# A nanobody against a probable Fe(2+)-trafficking protein

The target was the probable Fe(2+)-trafficking protein from Stutzerimonas stutzeri.

Target sequence: MTRTVNCRKYNQELPGLERPPFPGQKGEDIYNNISRQAWDDWQKHQTMLINERRLNMMNAEDRKFLQGEMDKFFSGEDYAKAEGYVPPSE

Starting nanobody, numbered sequentially rather than by an antibody scheme: QVQLQESGGGLVQPGGSLRLSCAASGFDFDYYWMYWVRQAPEKGLEWVSTITAGGDTAYYKDSVKGRFTVSRDNAKNTLYLQMNSLKPEDAAQYYCARIDQYDTEDDELQYRGQGTQVTVSS

A model of the two together, with the target as the first chain:
């Protein structure tokens, strides 16, 4: 819980995960470079995507879509939101 | 080696409930997302539910949302499916499976058990 990482998404040192969230190189990359907050934010976004798009989690194409969205989520678009930024509605 | 064994199936009336269990061994259970899939006679496999490795988040096929609850006990290496308000269309052989969510090159059910039969009488 006290472990910190230099979070790639939010560009600051933040509490990290206690262990890789899953095995393999991507799991290790997240463990080393993504904060708990960013991971939790992705989990919420992932859930929204699965429900809004009615994804079939057994389907490899749907899982590949989610992985692509995860990569974008940690690398770019939501970067401007990290520091308490709230974009104007509509 | 990876082993999965389902139990808890049986015969139930429409509207009834059943709790399935899946005992896992041979791998670090708490690192993997786990899946419930099912197969009715002469039909293909159908996704039912998925739960994250830590058990924090669960996902469901639309037709079972609100009726089925997946859970896991990582200390006991056991996956569960609580099925409420069962309907005739839920009758199937139910399997637990390990599919690596973040390794999208593998979408086969290479790790599943023998299954447990759920029968919903008219």
């Amino acid at each position: 819980m006290t472990r910190t990482v230099n979070c790639r998404k939010y560009n600051q040192e933040l509490p990290g995960l206690e262990r890789p969230p899953f095995p393999g190189q991507k799991g290790e990359d997240i463990y080393n470079n993504i904060s708990r907050q960013a991971w939790d934010d992705w989990q919420k976004h992932q859930t929204m995507l699965i429900n809004e798009r009615r994804l079939n989690m057994m389907n490899a194409e749907d899982r590949k879509f989610l992985q692509g969205e995860m990569d974008k989520f940690f690398s770019g678009e939501d970067y401007a939101k990290a520091e308490g930024y709230v974009p104007p509605s509509e | 080696q990876v082993q999965l064994q389902e139990s808890g199936g049986g015969l139930v009336q429409p509207g009834g409930s059943l709790r399935l269990s899946c005992a896992a061994s041979g791998f670090d259970f708490d690192y993997y997302w786990m899946y419930w899939v099912r197969q009715a006679p002469e039909k293909g496999l159908e996704w039912v539910s998925t739960i994250t490795a830590g058990g924090d988040t669960a996902y469901y096929k639309d037709s079972v949302k609100g009726r089925f609850t997946v859970s896991r006990d990582n200390a006991k290496n056991t996956l569960y499916l609580q099925m409420n308000s069962l309907k005739p269309e839920d009758a199937a052989q139910y399997y637990c499976a390990r599919i690596d969510q973040y390794d999208t090159e593998d979408d086969e059910l290479q790790y599943r058990g023998q299954g447990t039969q759920v029968t919903v009488s008219s």

Every structure and effect described here came from computational prediction, not from measurement.

## CDR2 and CDR3 against the target's helices

The first candidate carried Y59V in the binder's CDR2, where the tyrosine had hydrogen-bonded to target Q46 and T47 and rested against T47 and I50. It ranked worse, so the starting design remained the baseline, the best design so far. Valine kept the packing but had no hydroxyl to offer, and the missing hydrogen bonds were the likely cost.

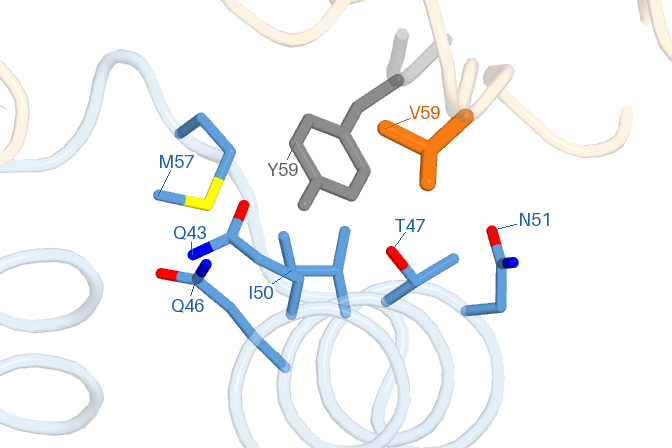
Y59V with target Q46, T47 and I50, showing the old side chain in gray, the new one in orange and target residues in blue. These views use one predicted model apiece and draw its polar contacts as dashes; the text counts only contacts that most of the models share.

In CDR3, Y102F removed the hydroxyl from a ring that lay against target F22 and M70. The ranking was essentially unchanged, and the swap was not kept. Phenylalanine held both contacts and also reached target K26 and Q67, suggesting that this hydroxyl contributed little.

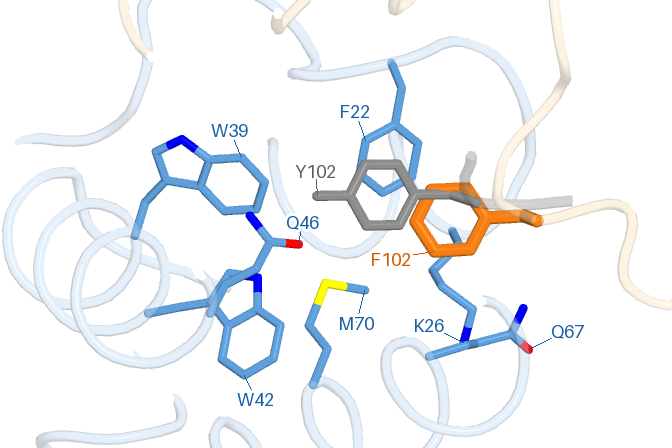
Y102F among target F22, K26, Q67 and M70.

The next candidate paired A53P and T57N in CDR2. Binder A53 had only grazed target P21, and T57 had brushed target Q43 and T47. The pair was predicted to stabilize the complex and became the baseline. N57 hydrogen-bonded to target T47, while P53 remained at the fringe. The amide's bond may have helped, as may a loop stiffened by proline, but neither swap was tested alone.

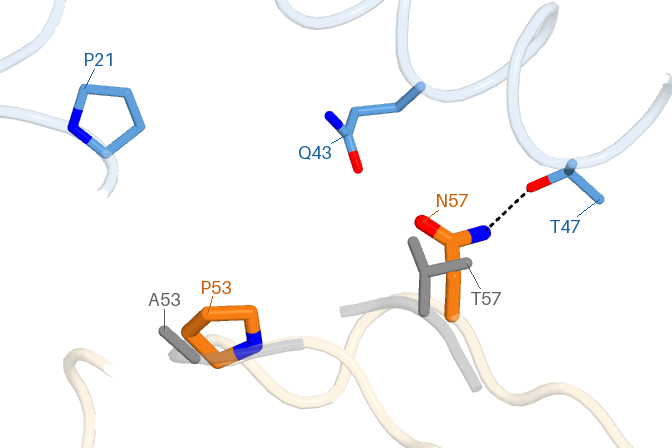
A53P and T57N with target P21, Q43 and T47.

## Around the target's R19 and M57 loops

Y31D, G54Y and Q101H together changed all three binder CDRs. Y31 had leaned on target R19 and P23, G54 had no lasting contact, and Q101 had met target R63 in the starting model. This candidate ranked far worse and was discarded. D31 formed a salt bridge to target R19, Y54 packed and hydrogen-bonded there too, and H101 bonded to target Q46. These gains apparently could not offset the loss of Y31's packing and of binder D30's backbone hydrogen bond to R19.

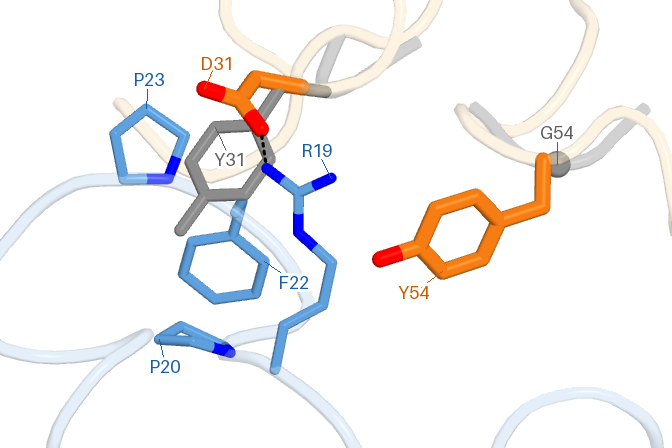
Y31D and G54Y beside target R19, P20, F22 and P23.

Another candidate combined D28E and Y35L in CDR1 with E108Q in CDR3. D28 had formed a salt bridge with target R19, Y35 had lain against target M57, and E108 against target R63. The swaps were expected to reduce affinity and were dropped. E28 and Q108 held no steady contacts, L35 met target M58 instead, and binder V37 and W47 lost their respective contacts with M58 and M57. Disturbed packing around these methionines was one plausible cause, the lost salt bridge another.

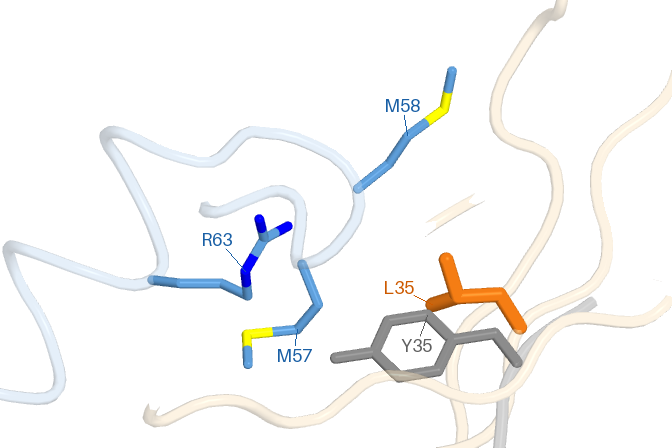
Y35L near target M57, M58 and R63.

Y31D and G54Y were then tried with Q101 left alone, again replacing the ring on target R19 and P23 and the glycine that lacked a partner. The pair was predicted to destabilize the complex greatly, so a large drop did not require Q101H, and the baseline stood. D31 touched target P23 and Y54 touched target R19, but binder D30 again lost its backbone bond. Either swap could have unsettled this patch.

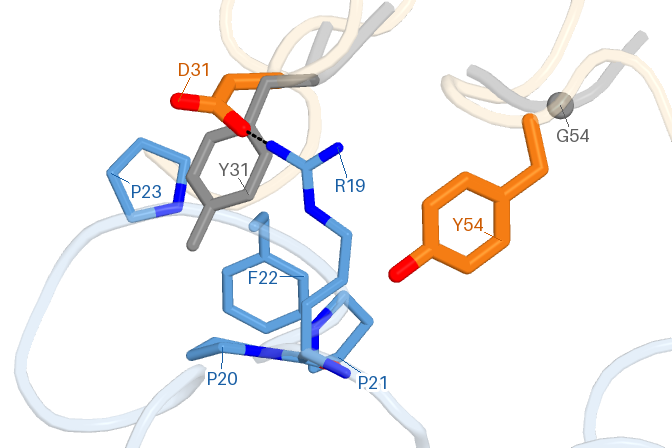
Y31D and G54Y along the target loop from R19 to P23.

## The surfaces near target W39 and Q67

G54Y and G55N in CDR2 came next, with T104V in CDR3. Neither glycine had made steady contact, and T104 had only skimmed target K64 and Q67. This candidate ranked better, and all three swaps entered the baseline. With Y31 present, Y54 settled against target L17, W39 and Q43 and hydrogen-bonded to D40. Binder V104 packed against target K64 and N55 brushed target Q43, although binder D30 lost its salt bridge. Covering unused surface probably helped, and the result cast suspicion on Y31D for the earlier drops.

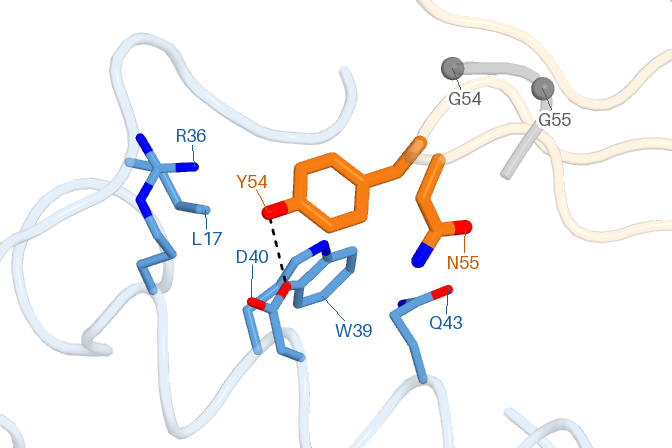
G54Y and G55N with target L17, W39, D40 and Q43.

W33H and V104H put histidines in place of a CDR1 tryptophan touching target Q46, I50 and M57 and the valine on target K64. Affinity was expected to fall sharply, and neither was retained. The binder shifted its pose, with H33 against target W39, H104 scarcely reaching target Q67, and some framework contacts to target N56 and M58 gone. The broad indole may have helped seat the binder, though V104H could share the blame.

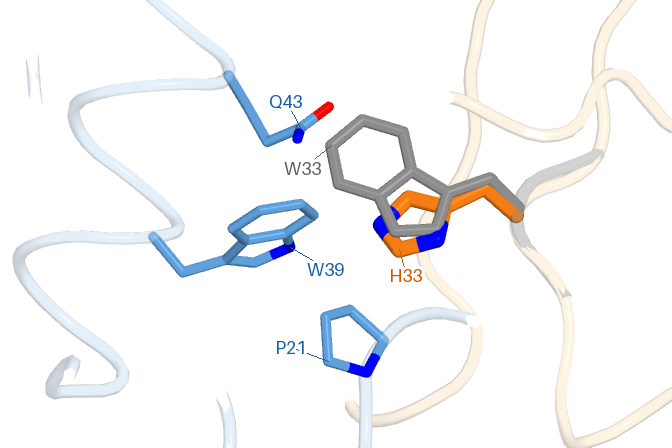
W33H with target P21, W39 and Q43, the old binder overlaid on the new pose.

The single swap Y102L replaced the CDR3 ring on target F22 and M70 with a smaller, branched side chain. It was expected to enhance affinity and was carried forward. L102 lay against target K26 and Q67, while binder Y54 gained hydrogen bonds to target E18 and packing on R19. Phenylalanine had also reached K26 and Q67 without benefit, so those contacts alone did not explain the gain. Leucine perhaps let the binder settle differently.

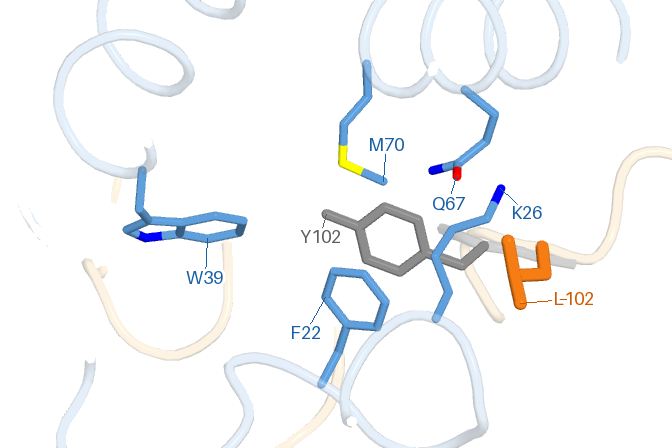
Y102L among target F22, K26, Q67 and M70.

## The CDRs between target R19 and R63

In CDR1, D30E and Y31I were made together. D30 had held target R19 through a backbone hydrogen bond and a restored salt bridge, while Y31 had covered target R19, F22 and P23. The candidate ranked far below the baseline and was set aside. E30 kept the salt bridge but not the backbone bond, and I31 reached only target P23. Preserving charge and hydrophobicity seemed insufficient where shape also mattered.

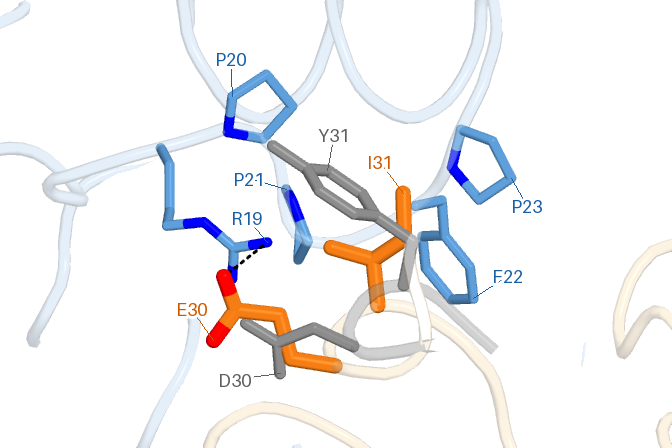
D30E and Y31I beside target R19, F22 and P23.

Q101H and E105H altered CDR3 residues in glancing contact, Q101 with target M57, R63, L66 and Q67, and E105 with target A60. Predicted stability stayed about level, leaving the baseline in place. H101 grazed target R63 and L66, and H105 found no regular partner, as would fit peripheral positions.

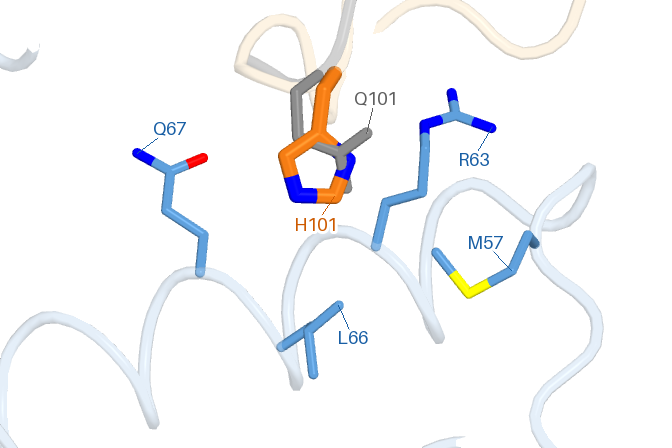
Q101H near target M57, R63, L66 and Q67.

The following candidate carried Y54W, Q101E and V104W. Y54 had nestled among target L17, R19, P21, R36 and W39, hydrogen-bonding to E18 and R36. Q101 had made only its light contacts, and V104 had rested on target R63 and K64. The set was predicted to destabilize the complex severely and was rejected. W54 packed against target L17, W39 and Q43 without tyrosine's hydrogen bonds, E101 brushed target Q67, and W104 kept only target K64. Losing the hydroxyl at 54 was a plausible cause, though the added charge and bulk in CDR3 may also have mattered.

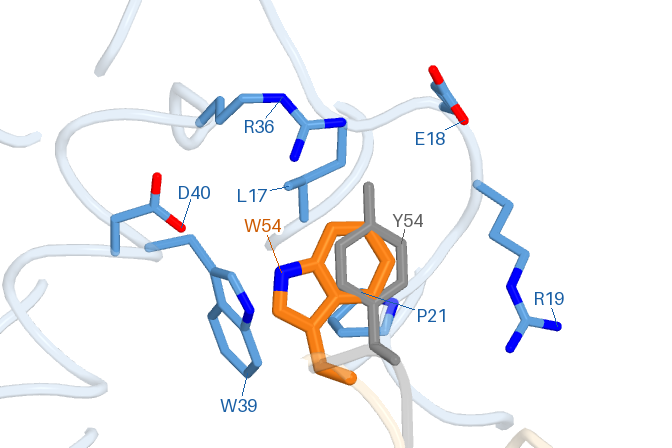
Y54W among target L17, E18, R36 and W39.

Y31D was next combined with T52F and D56G in CDR2. Y31 had spanned target R19, F22 and P23, T52 had just reached target Q43 and Q46, and D56 had no stable partner. The result ranked far worse, and the baseline held. D31 formed a salt bridge to target R19 and touched P23, and F52 met target Q46, but binder W33 lost its own contact there. The ring missing from 31 and the ring added at 52 could each have hurt.

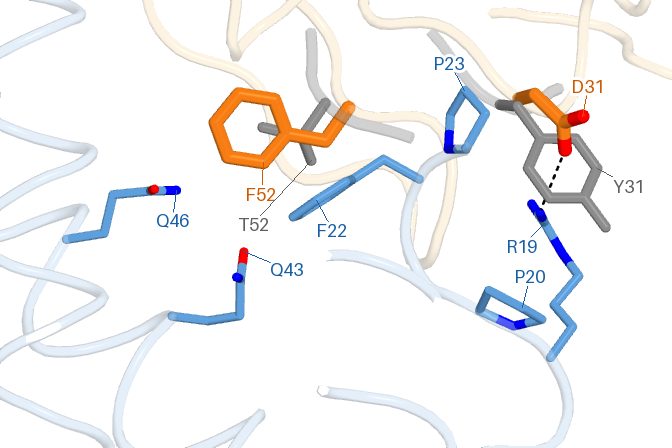
Y31D and T52F with target R19, P23, Q43 and Q46.

Y59P in CDR2 was tried with I99P and D106N in CDR3. Y59 had engaged target Q46, T47 and I50, I99 had packed against target M58 and R63, and D106 had made a backbone hydrogen bond to that arginine. This candidate ranked far worse and was not adopted. Its pose was too uncertain for contacts to be read. The prolines may have distorted the binder's backbone as well as removing useful side chains.

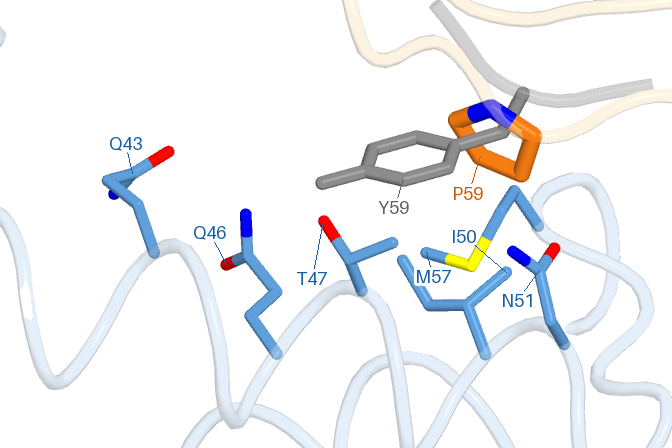
Y59P superimposed on the earlier design's pose, with target Q46, T47 and I50.

D30G, Q101Y and V104I changed the aspartate paired with target R19, the lightly engaged CDR3 glutamine and the valine on target R63 and K64. Expected affinity hardly moved, and the baseline was retained. G30 lost the salt bridge but preserved the backbone bond, Y101 lay against target Q67, and I104 stayed on target K64. The charge at 30 therefore looked dispensable, unless the other swaps compensated.

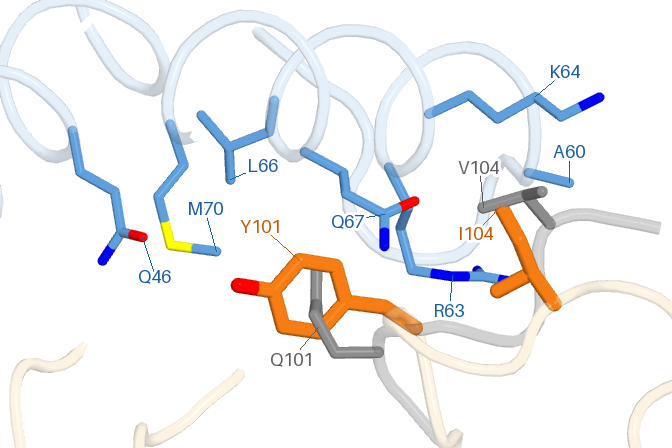
Q101Y and V104I with target R63, K64 and Q67.

Another pairing, Y31D and D106H, replaced the ring over target R19, F22 and P23 and the CDR3 aspartate whose backbone bonded to target R63. A large destabilization was predicted, so both were dropped. H106 kept the backbone bond, whereas D31 made only a salt bridge to target R19, and binder Y54 lost its hold on target L17 and E18. This suggested that Y31 also helped position the neighboring CDR2.

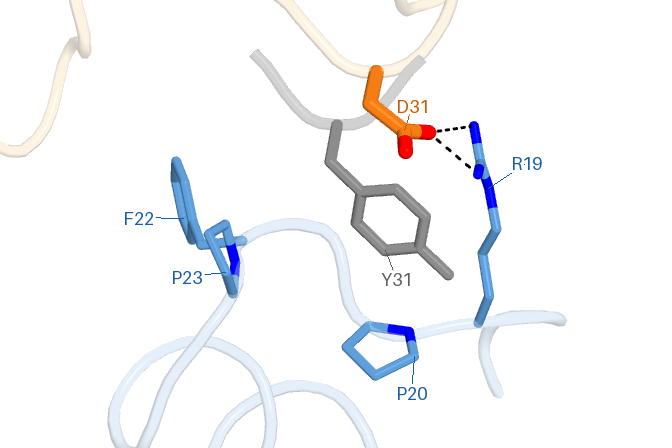
Y31D beside target R19, P20, F22 and P23.

Y54G and D106K changed the tyrosine lodged between the target's L17 loop and W39 helix, along with that same aspartate by target R63. The pair was expected to reduce affinity greatly and was not kept. K106 preserved the backbone bond, but G54 made no steady contact and binder N55 lost target W39 and Q43. The vacated tyrosine site was the likelier cause, although a lysine near R63 could also have been unfavorable.

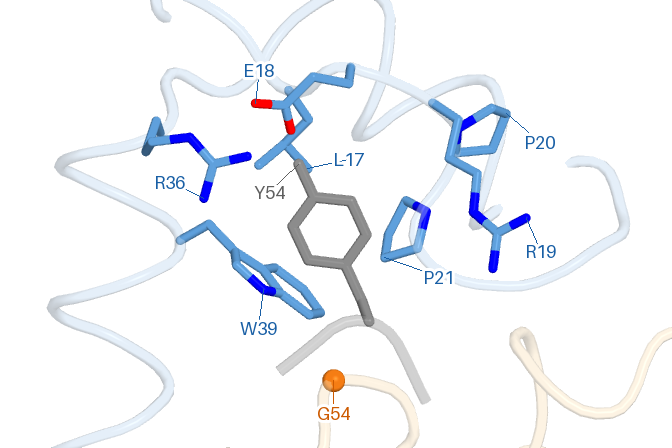
Y54G among target L17, E18, R19, R36 and W39.

## The whole interface

The best design carried A53P, G54Y, G55N, T57N, Y102L and T104V. It ranked far better than the start, and its interface was predicted with confidence.

Final sequence: QVQLQESGGGLVQPGGSLRLSCAASGFDFDYYWMYWVRQAPEKGLEWVSTITPYNDNAYYKDSVKGRFTVSRDNAKNTLYLQMNSLKPEDAAQYYCARIDQLDVEDDELQYRGQGTQVTVSS

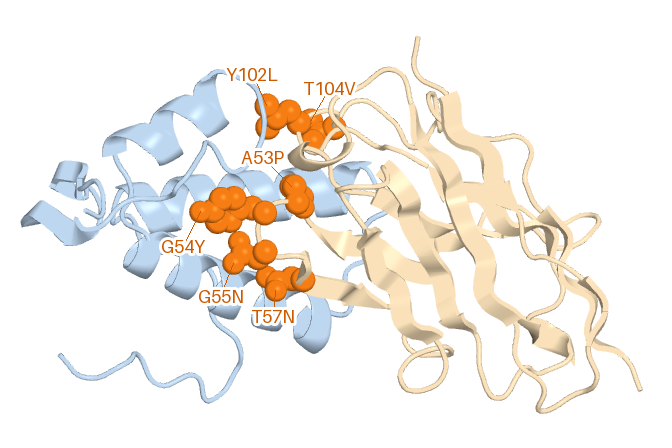
The final complex, with the target in pale blue, the binder in pale orange and side chains that differ from the start as orange spheres.

The predictions favored tyrosines at three binder positions: Y31 across target R19, F22 and P23; Y54 against target L17 and W39, bonding to E18 and R36; and Y59 bonding to target Q46 and T47. They also favored keeping binder W33 and Y35, which joined framework V37, L45 and W47 in a hydrophobic surface around target M57 and M58. Of these positions, only 59 was tested alone.

In CDR3, the predictions preferred leucine to an aromatic ring at 102. Valine at 104, proline at 53 and hydrogen-bonding asparagines at 55 and 57 belonged to favorable combinations, while 101 and 105 appeared more permissive.

The predictions argued against trading aromatic packing at 31 for a salt bridge, and against combinations that shrank 33 or 35, replaced Y54, or put prolines at 59 and 99. In these models, a new contact seldom paid off when the established aromatic packing was lost.